Substitutions in a minibinder against a Bacillaceae helix-turn-helix protein

The target is a helix-turn-helix domain-containing protein from Bacillaceae.

Target sequence: MIYLFGKRITTLRKKAGLTQEELAKKLNVTRSALSQYELGTREPNYDLLLKIADFFEVTVDYLIGRSDNPDYKIIDDNKIESDPDLQIAFHAASDFSEEARKQTIDFINYIREKEKKSGRTFKKNKDRNK

Starting binder: SPKTQAEKTLSVFEFVANPPIGPPILIRLIFKLLARYRDQGAMDDEMKKQYKGFDFRALYEKAKNASDEEAIEIMKDFIEKFKEANQ

Backbone model:
Amino acid sequence: MIYLFGKRITTLRKKAGLTQEELAKKLNVTRSALSQYELGTREPNYDLLLKIADFFEVTVDYLIGRSDNPDYKIIDDNKIESDPDLQIAFHAASDFSEEARKQTIDFINYIREKEKKSGRTFKKNKDRNK
Amino acid sequence: SPKTQAEKTLSVFEFVANPPIGPPILIRLIFKLLARYRDQGAMDDEMKKQYKGFDFRALYEKAKNASDEEAIEIMKDFIEKFKEANQ
């Protein structure tokens, strides 16, 4: 798991055309710490894991090796979700109490249903992060 | 009586702003989703009234560039204004 995470970060960083120093700056970590994450000698905490998933617009499941598909889904609601922002929200909510998690998921689904009614649907987001 | 959608929404905002329970990345993401929802023209008349006067794109950019503690304060300030606008 930790070495697969490191390999996937290296792949994503190089695909984005970033040096370790550039990515470390964007993630607010030191270049040395990023090097350790990529080598698999250091494990990220949850907050850093979520920041990386948000930055590259990939699923947490992909980063931790539960999926080989970087666009593949949220486990907790039995729903396939391709929108990276919604995937990050569902993963961030996983540590909440059951009630708080349900309320957060219900809010996210409410936003999605209103978008459907307007004749617009969620599609895979373009990279809008800087 | 059952909660209205506005009451459920407020509960989520208050939950994510309540450290140490809510992760600050959700604060940033909520503003991003609301900005996206508005930009797509998806808000019905009730939501347009409910969120009148809020610039979610600006809130997202502010929270995105903020520390976790600052993002929490930005959400708390938003909650206060949201309550006043919807009393």

Every structure and every rise or fall in binding described here is a computational prediction, and none has been checked by experiment.

Q: The starting binder is the current lead, and it has no reliably modelled position on the target. What does Q5P + F15E + I25R, spanning its first two helices, do?

A: The variant underperforms in silico. It cannot be placed reliably either, so contacts offer no explanation, though proline may disturb helix 1.

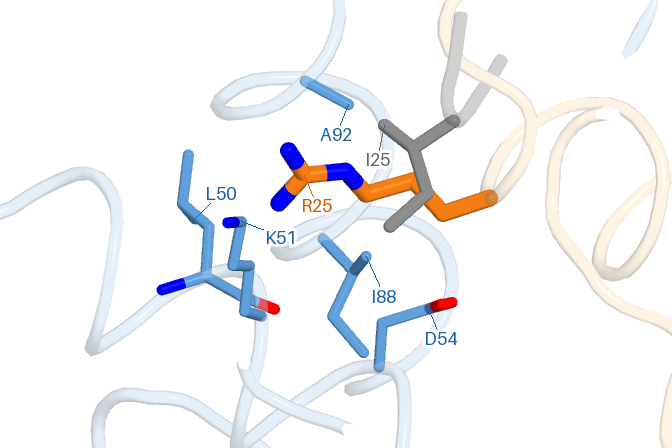
Binder substitution I25R near target D54, I88 and A92, with the old side chain gray, the new one orange and target residues blue. These views use one predicted model apiece and draw its polar contacts as dashes; the text follows the consensus of the predictions, so the two can differ.

Q: What about P19N + Q40K, which replaces a loop proline and adds a positive charge to helix 2?

A: Computed binding stays about level, and the binding site remains uncertain. The current lead is kept.

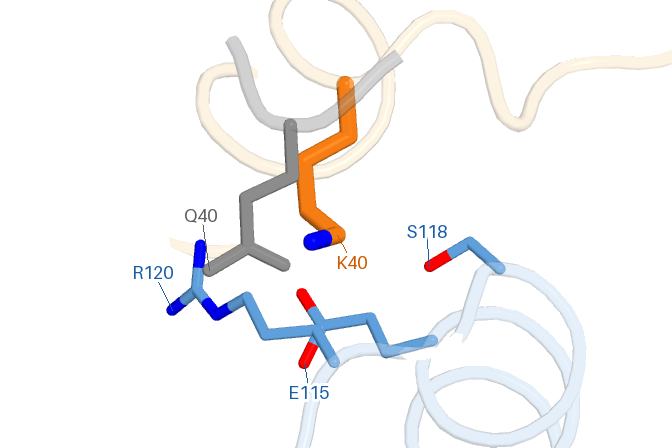
Q40K with target E115, S118 and R120.

Q: How does R36L, exchanging a charged side chain on helix 2 for a hydrophobic one, fare?

A: It is predicted to bind worse. Arginine seems useful here, but there are no dependable contacts to show why.

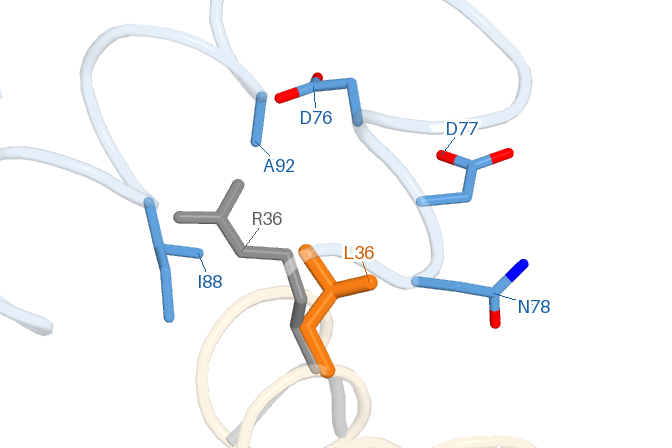
R36L near target D77, I88 and A92, with the old binder laid onto the new pose.

Q: What happens with Q5F + R36Q + D44V, which adds an aromatic ring to helix 1 and removes charges from helix 2 and a loop?

A: Computed binding goes down. Placement is still unresolved, and although this trial again removes R36, any of the three substitutions could be responsible.

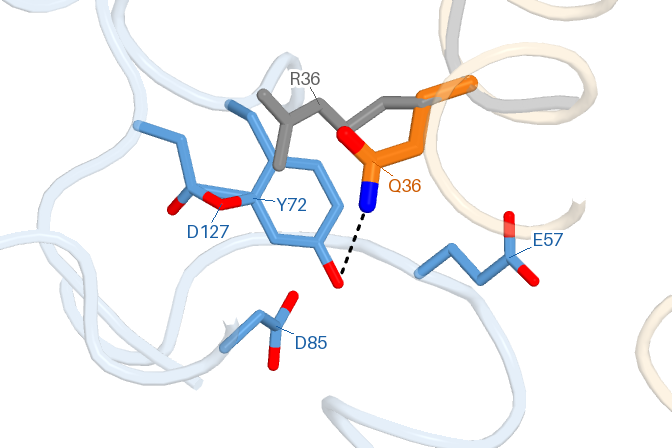
R36Q near target E57, D85 and D127, with the old binder laid onto the new pose.

Q: What does P19N + K32R + Y37L do, joining the loop asparagine to two substitutions on helix 2?

A: It brings a large predicted gain and becomes the current lead, now with a well-defined position on the target. N19 rests against target F96, R32 forms salt bridges with target D54 and D85, and L37 lies against target I111, K114 and E115. Leucine may fit that surface better than the bulkier tyrosine, and arginine's broad charged group can span two acids. None can be credited alone, though the earlier level result with P19N suggests that the helix 2 pair matters.

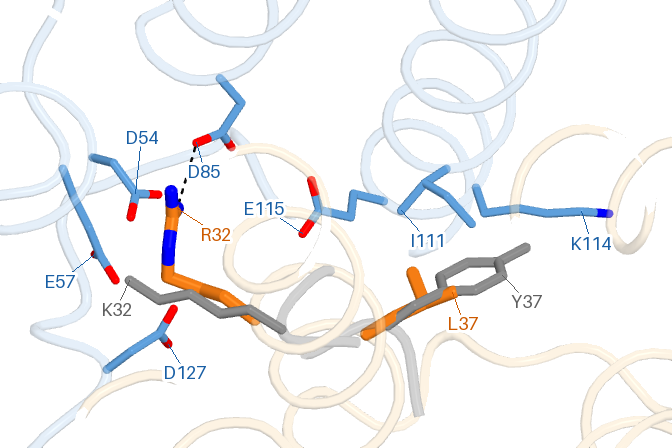
Y37L and K32R with target D54, D85, I111, K114 and E115.

Q: Binder F13 contacts target F107, V16 contacts target F96, and Y51 grazes target F107. What follows from F13V + V16L + Y51D?

A: A large predicted loss. The binder shifts, and V13 and L16 have no lasting partners. D51 pairs with target R120, I30 meets target T104 and I108, and L34 meets target I111, but binder T9, V12 and L26 lose contacts. The new interactions apparently cannot repay the disturbed fit of helix 1.

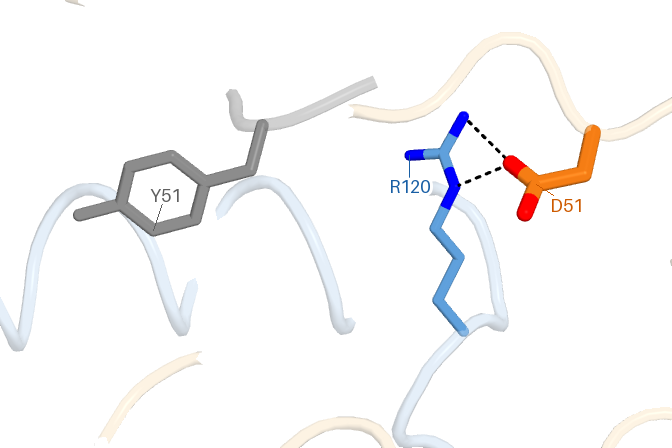
Y51D with target R120, the old binder laid onto the new pose.

Q: Binder L37 sits against target I111, K114 and E115, while D68 on helix 5 only brushes target K51. How does L37Q + D68N compare?

A: It is predicted to bind far worse. Q37 hydrogen-bonds to the backbone of target I111 and still touches I111 and E115, but loses target K114. N68 makes no stable contact. A polar amide is probably a poor replacement for leucine here, even with a hydrogen bond, although D68N may contribute.

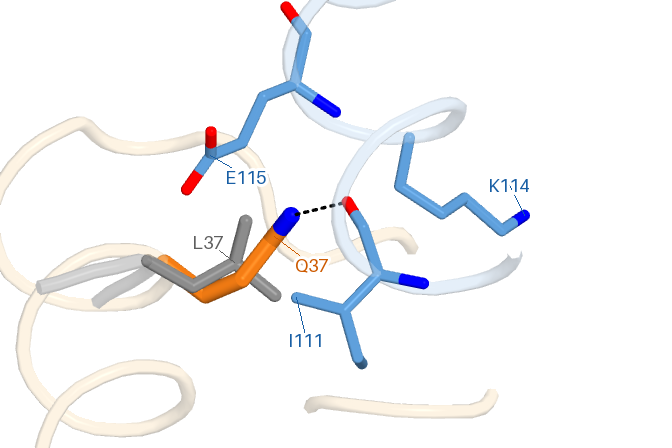
L37Q with target I111, K114 and E115.

Q: Binder R36 forms salt bridges with target D85 and E115. What is the effect of R36V?

A: It is predicted to diminish binding. Valine only just reaches target E115, and the loss of both salt bridges is the likely cause.

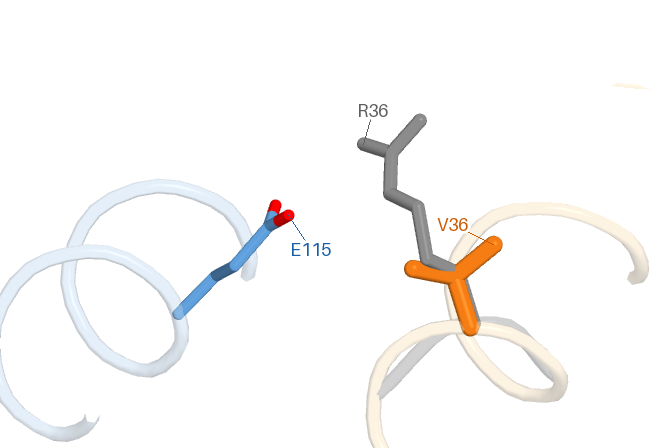
R36V with target E115, the old binder laid onto the new pose.

Q: Binder F15 touches target A100 and Q103, L26 nestles among target A89, A92, A93, F96 and T104, and Y60 on helix 4 skims target E57. What does F15V + L26H + Y60N do?

A: Computed binding goes down sharply, and the binder no longer settles in a clear position. Polar histidine plausibly suits the alanine-rich patch poorly, but the other substitutions may share the blame.

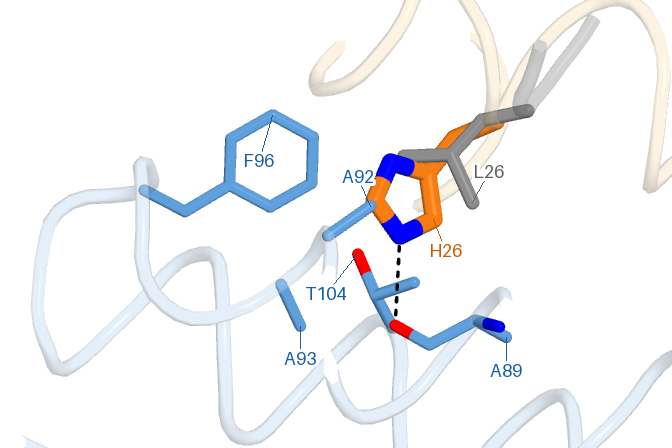
L26H with target A89, A92, A93, F96 and T104.

Q: How does R36Y fare, putting an aromatic ring where arginine pairs with target D85 and E115?

A: It underperforms in silico by a wide margin and cannot be placed with confidence. Like leucine and valine, tyrosine lacks the positive charge, and its rigid bulk may add a further cost.

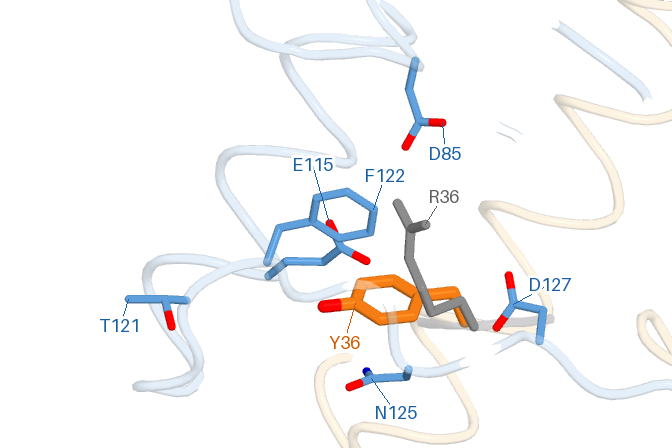
R36Y near target D85, E115 and F122, with the variant laid onto the earlier design's pose.

Q: Binder I21, in a loop, brushes target D95, R32 pairs with target D54 and D85, and D44 pairs with target K114. What comes of I21L + R32S + D44Y?

A: The predicted loss is large, and no reliable complex emerges. Removing salt bridges at two sites seems a likelier cause than the conservative I21L, though their shares cannot be separated.

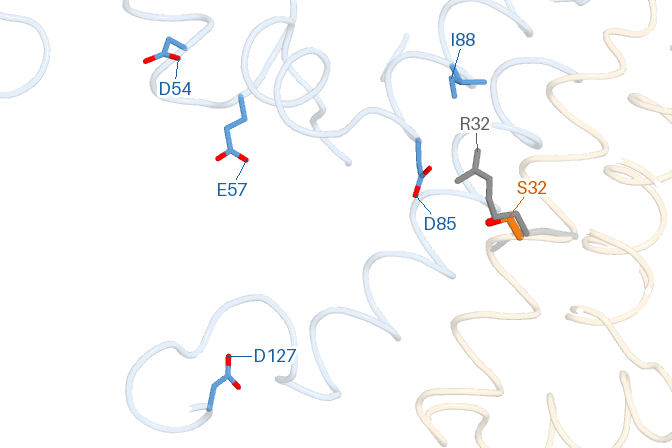
R32S with target D54, E57 and D85.

Q: Binder L33 lies against target D85 and I108, about one turn from R36 and its salt bridges. What does L33V + R36M do?

A: It is predicted to bind much worse, with its placement uncertain. Methionine offers length without charge, while valine is shorter than leucine and less suited to a helix, so both may hurt.

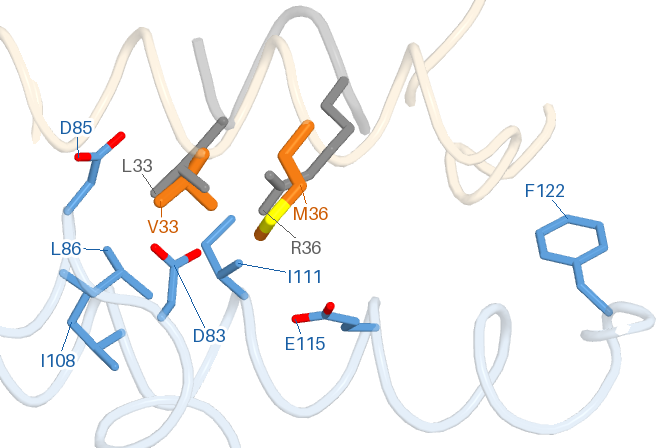
R36M and L33V with target D85, I108 and E115.

Q: Binder P23, near the start of helix 2, has no lasting contact with the target. What happens with P23G?

A: It outperforms the current lead in silico and takes its place. G23 has no lasting contact either, but nearby I25 now meets target A92. Replacing rigid proline may let this end of the helix settle against the target.

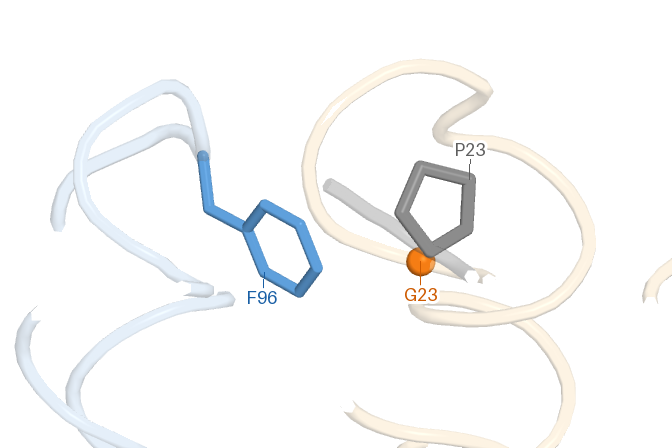
P23G with target F96, the old binder laid onto the new pose.

Q: Binder S11 on helix 1 grazes target Q103. What does the longer, charged side chain of S11R do?

A: Predicted binding is essentially unchanged, so it is not carried forward. R11 likewise only grazes target Q103, suggesting a peripheral position, while R36 loses some packing against target E115.

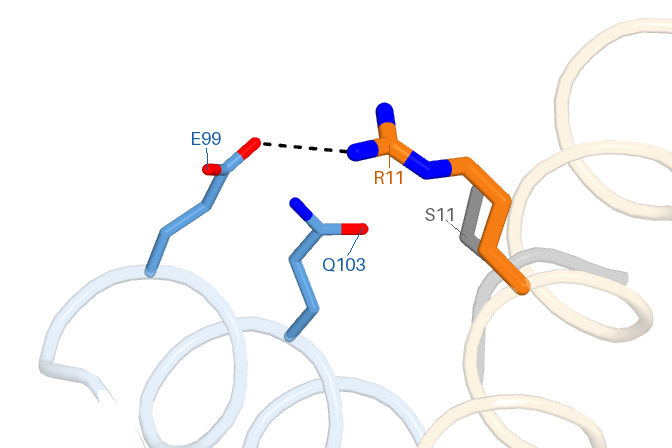
S11R with target E99 and Q103.

Q: Binder Q5 rests against target Y110, and F13 against target F107. How does Q5Y + F13L fare?

A: It is predicted to boost binding and becomes the current lead. Y5 keeps the contact with target Y110, while L13 has no steady partner. D44 gains a hydrogen bond to target Y110 and packing against target K114, and M47 on helix 3 moves from target K114 to Y110. A better fit around that target tyrosine may explain the gain, but neither substitution is tested alone.

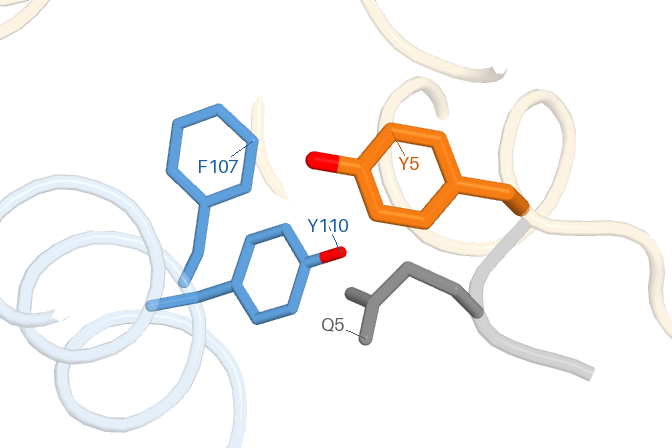
Q5Y with target F107 and Y110.

Q: Binder R28, within helix 2, makes no persistent target contact. What is the effect of R28P?

A: Computed binding goes down. P28 also lacks a partner, and M47 trades target I111 for K114. Proline cannot donate a backbone hydrogen bond, so it probably distorts the helix that carries much of the interface.

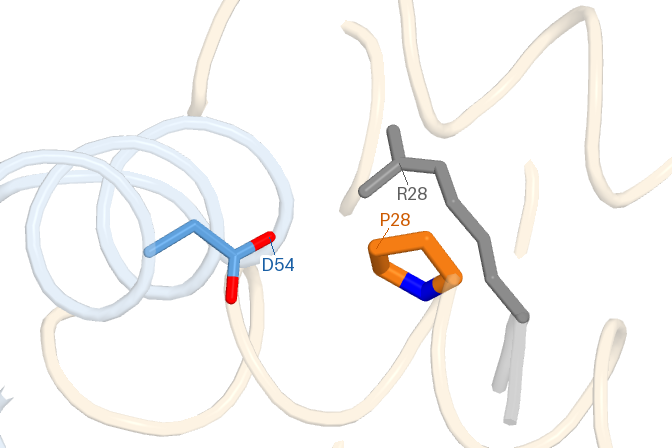
R28P with target D54.

Q: Binder L26 occupies the target's alanine-rich patch, R28 has no steady partner, and L34 touches target I111. What does L26S + R28W + L34M do?

A: It gives a large predicted loss and leaves the complex poorly defined. Small, polar serine is unlikely to fill the patch. This agrees with the L26H trial, though both include other substitutions.

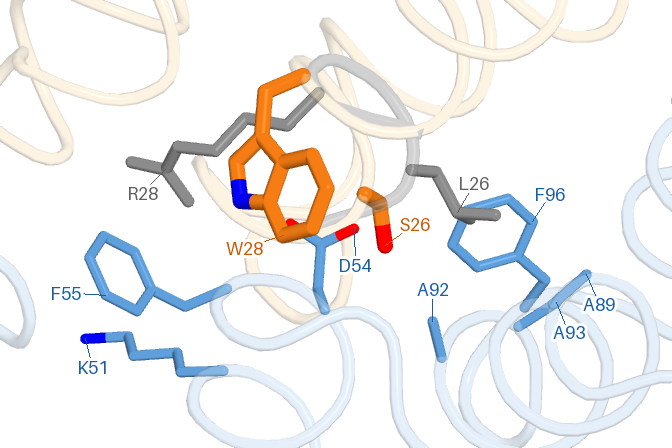
L26S and R28W near target D54, A89, A92 and F96, with the variant laid onto the earlier design's pose.

Q: Binder I25 contacts target A92, R32 now pairs with target D85 alone, and loop residue A42 brushes target K114 and S118. What follows from I25R + R32Q + A42G?

A: Computed binding holds about steady, and the current lead stays. R25 lies along target I88 and A92, Q32 loses the salt bridge, Q40 loses its contacts with target E115, and D44 loses packing against target K114. The added contact may offset these losses, or the R32 salt bridge may be dispensable.

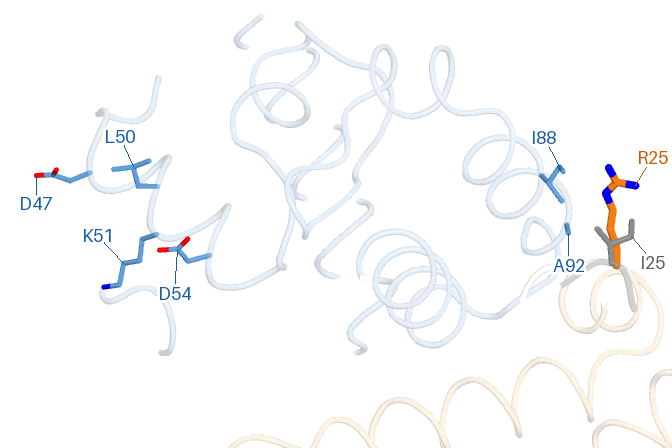
I25R with target D54, I88 and A92.

Q: Binder R32 pairs with target D85, L33 touches target D85, I108 and R112, and L37 touches target K114 and E115. How does R32K + L33E + L37M compare?

A: It is predicted to bind far worse. K32 keeps the salt bridge, and M37 contacts target I111 instead. E33 pairs with target R112 but sits close to the target's acidic D85 and E115, while binder Q40 and D44 lose hydrogen bonds. Repulsion may outweigh the new salt bridge, though L33E is not isolated.

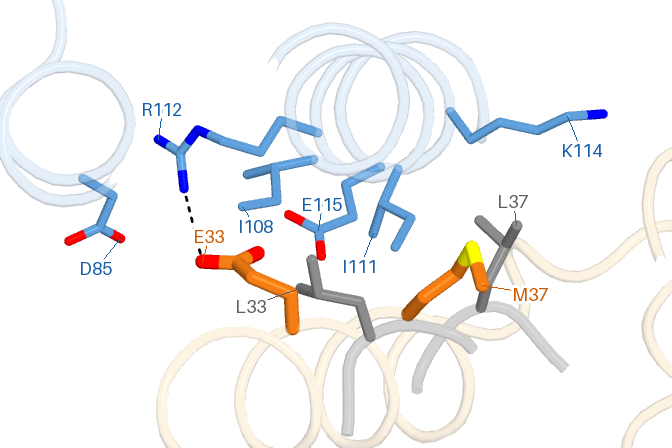
L33E and L37M with target D85, I111, R112 and E115.

The best design overall carries Q5Y + F13L + P19N + P23G + K32R + Y37L and is predicted to bind far better than the starting binder.

Final sequence: SPKTYAEKTLSVLEFVANNPIGGPILIRLIFRLLARLRDQGAMDDEMKKQYKGFDFRALYEKAKNASDEEAIEIMKDFIEKFKEANQ

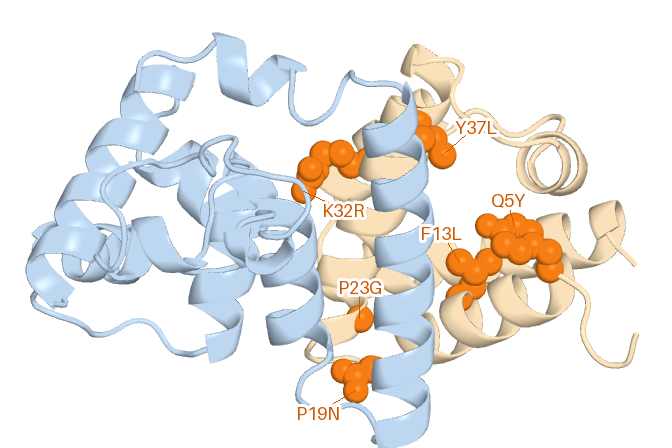
The final complex, with the target pale blue, the binder pale orange and side chains that differ from the start as orange spheres.

The predictions favor a binder whose helix 2 presents a hydrophobic face bordered by charge. Leucine suits position 26, against the target's A89, A92, A93 and F96, position 33, against target I108, and position 37, along target K114 and E115. Binder I25, L29, I30 and L34 complete that face. The best-supported preference is for arginine at 36, pairing with target D85 and E115, whereas R32 appears more replaceable. Binder Q40 adds a hydrogen bond to target E115, and D44 supplies an acid for target K114.

Beside this helix, the favored design covers the target's aromatic residues, with V16 and N19 on target F96, T9 and V12 on target F107, and Y5 and M47 on target Y110. Glycine is preferred to proline at binder position 23. The predictions argue against proline within helix 2 and uncharged residues at 36. With less certainty, because the substitutions come in groups, they also disfavor polar side chains at 26 or 37 and an acid at 33.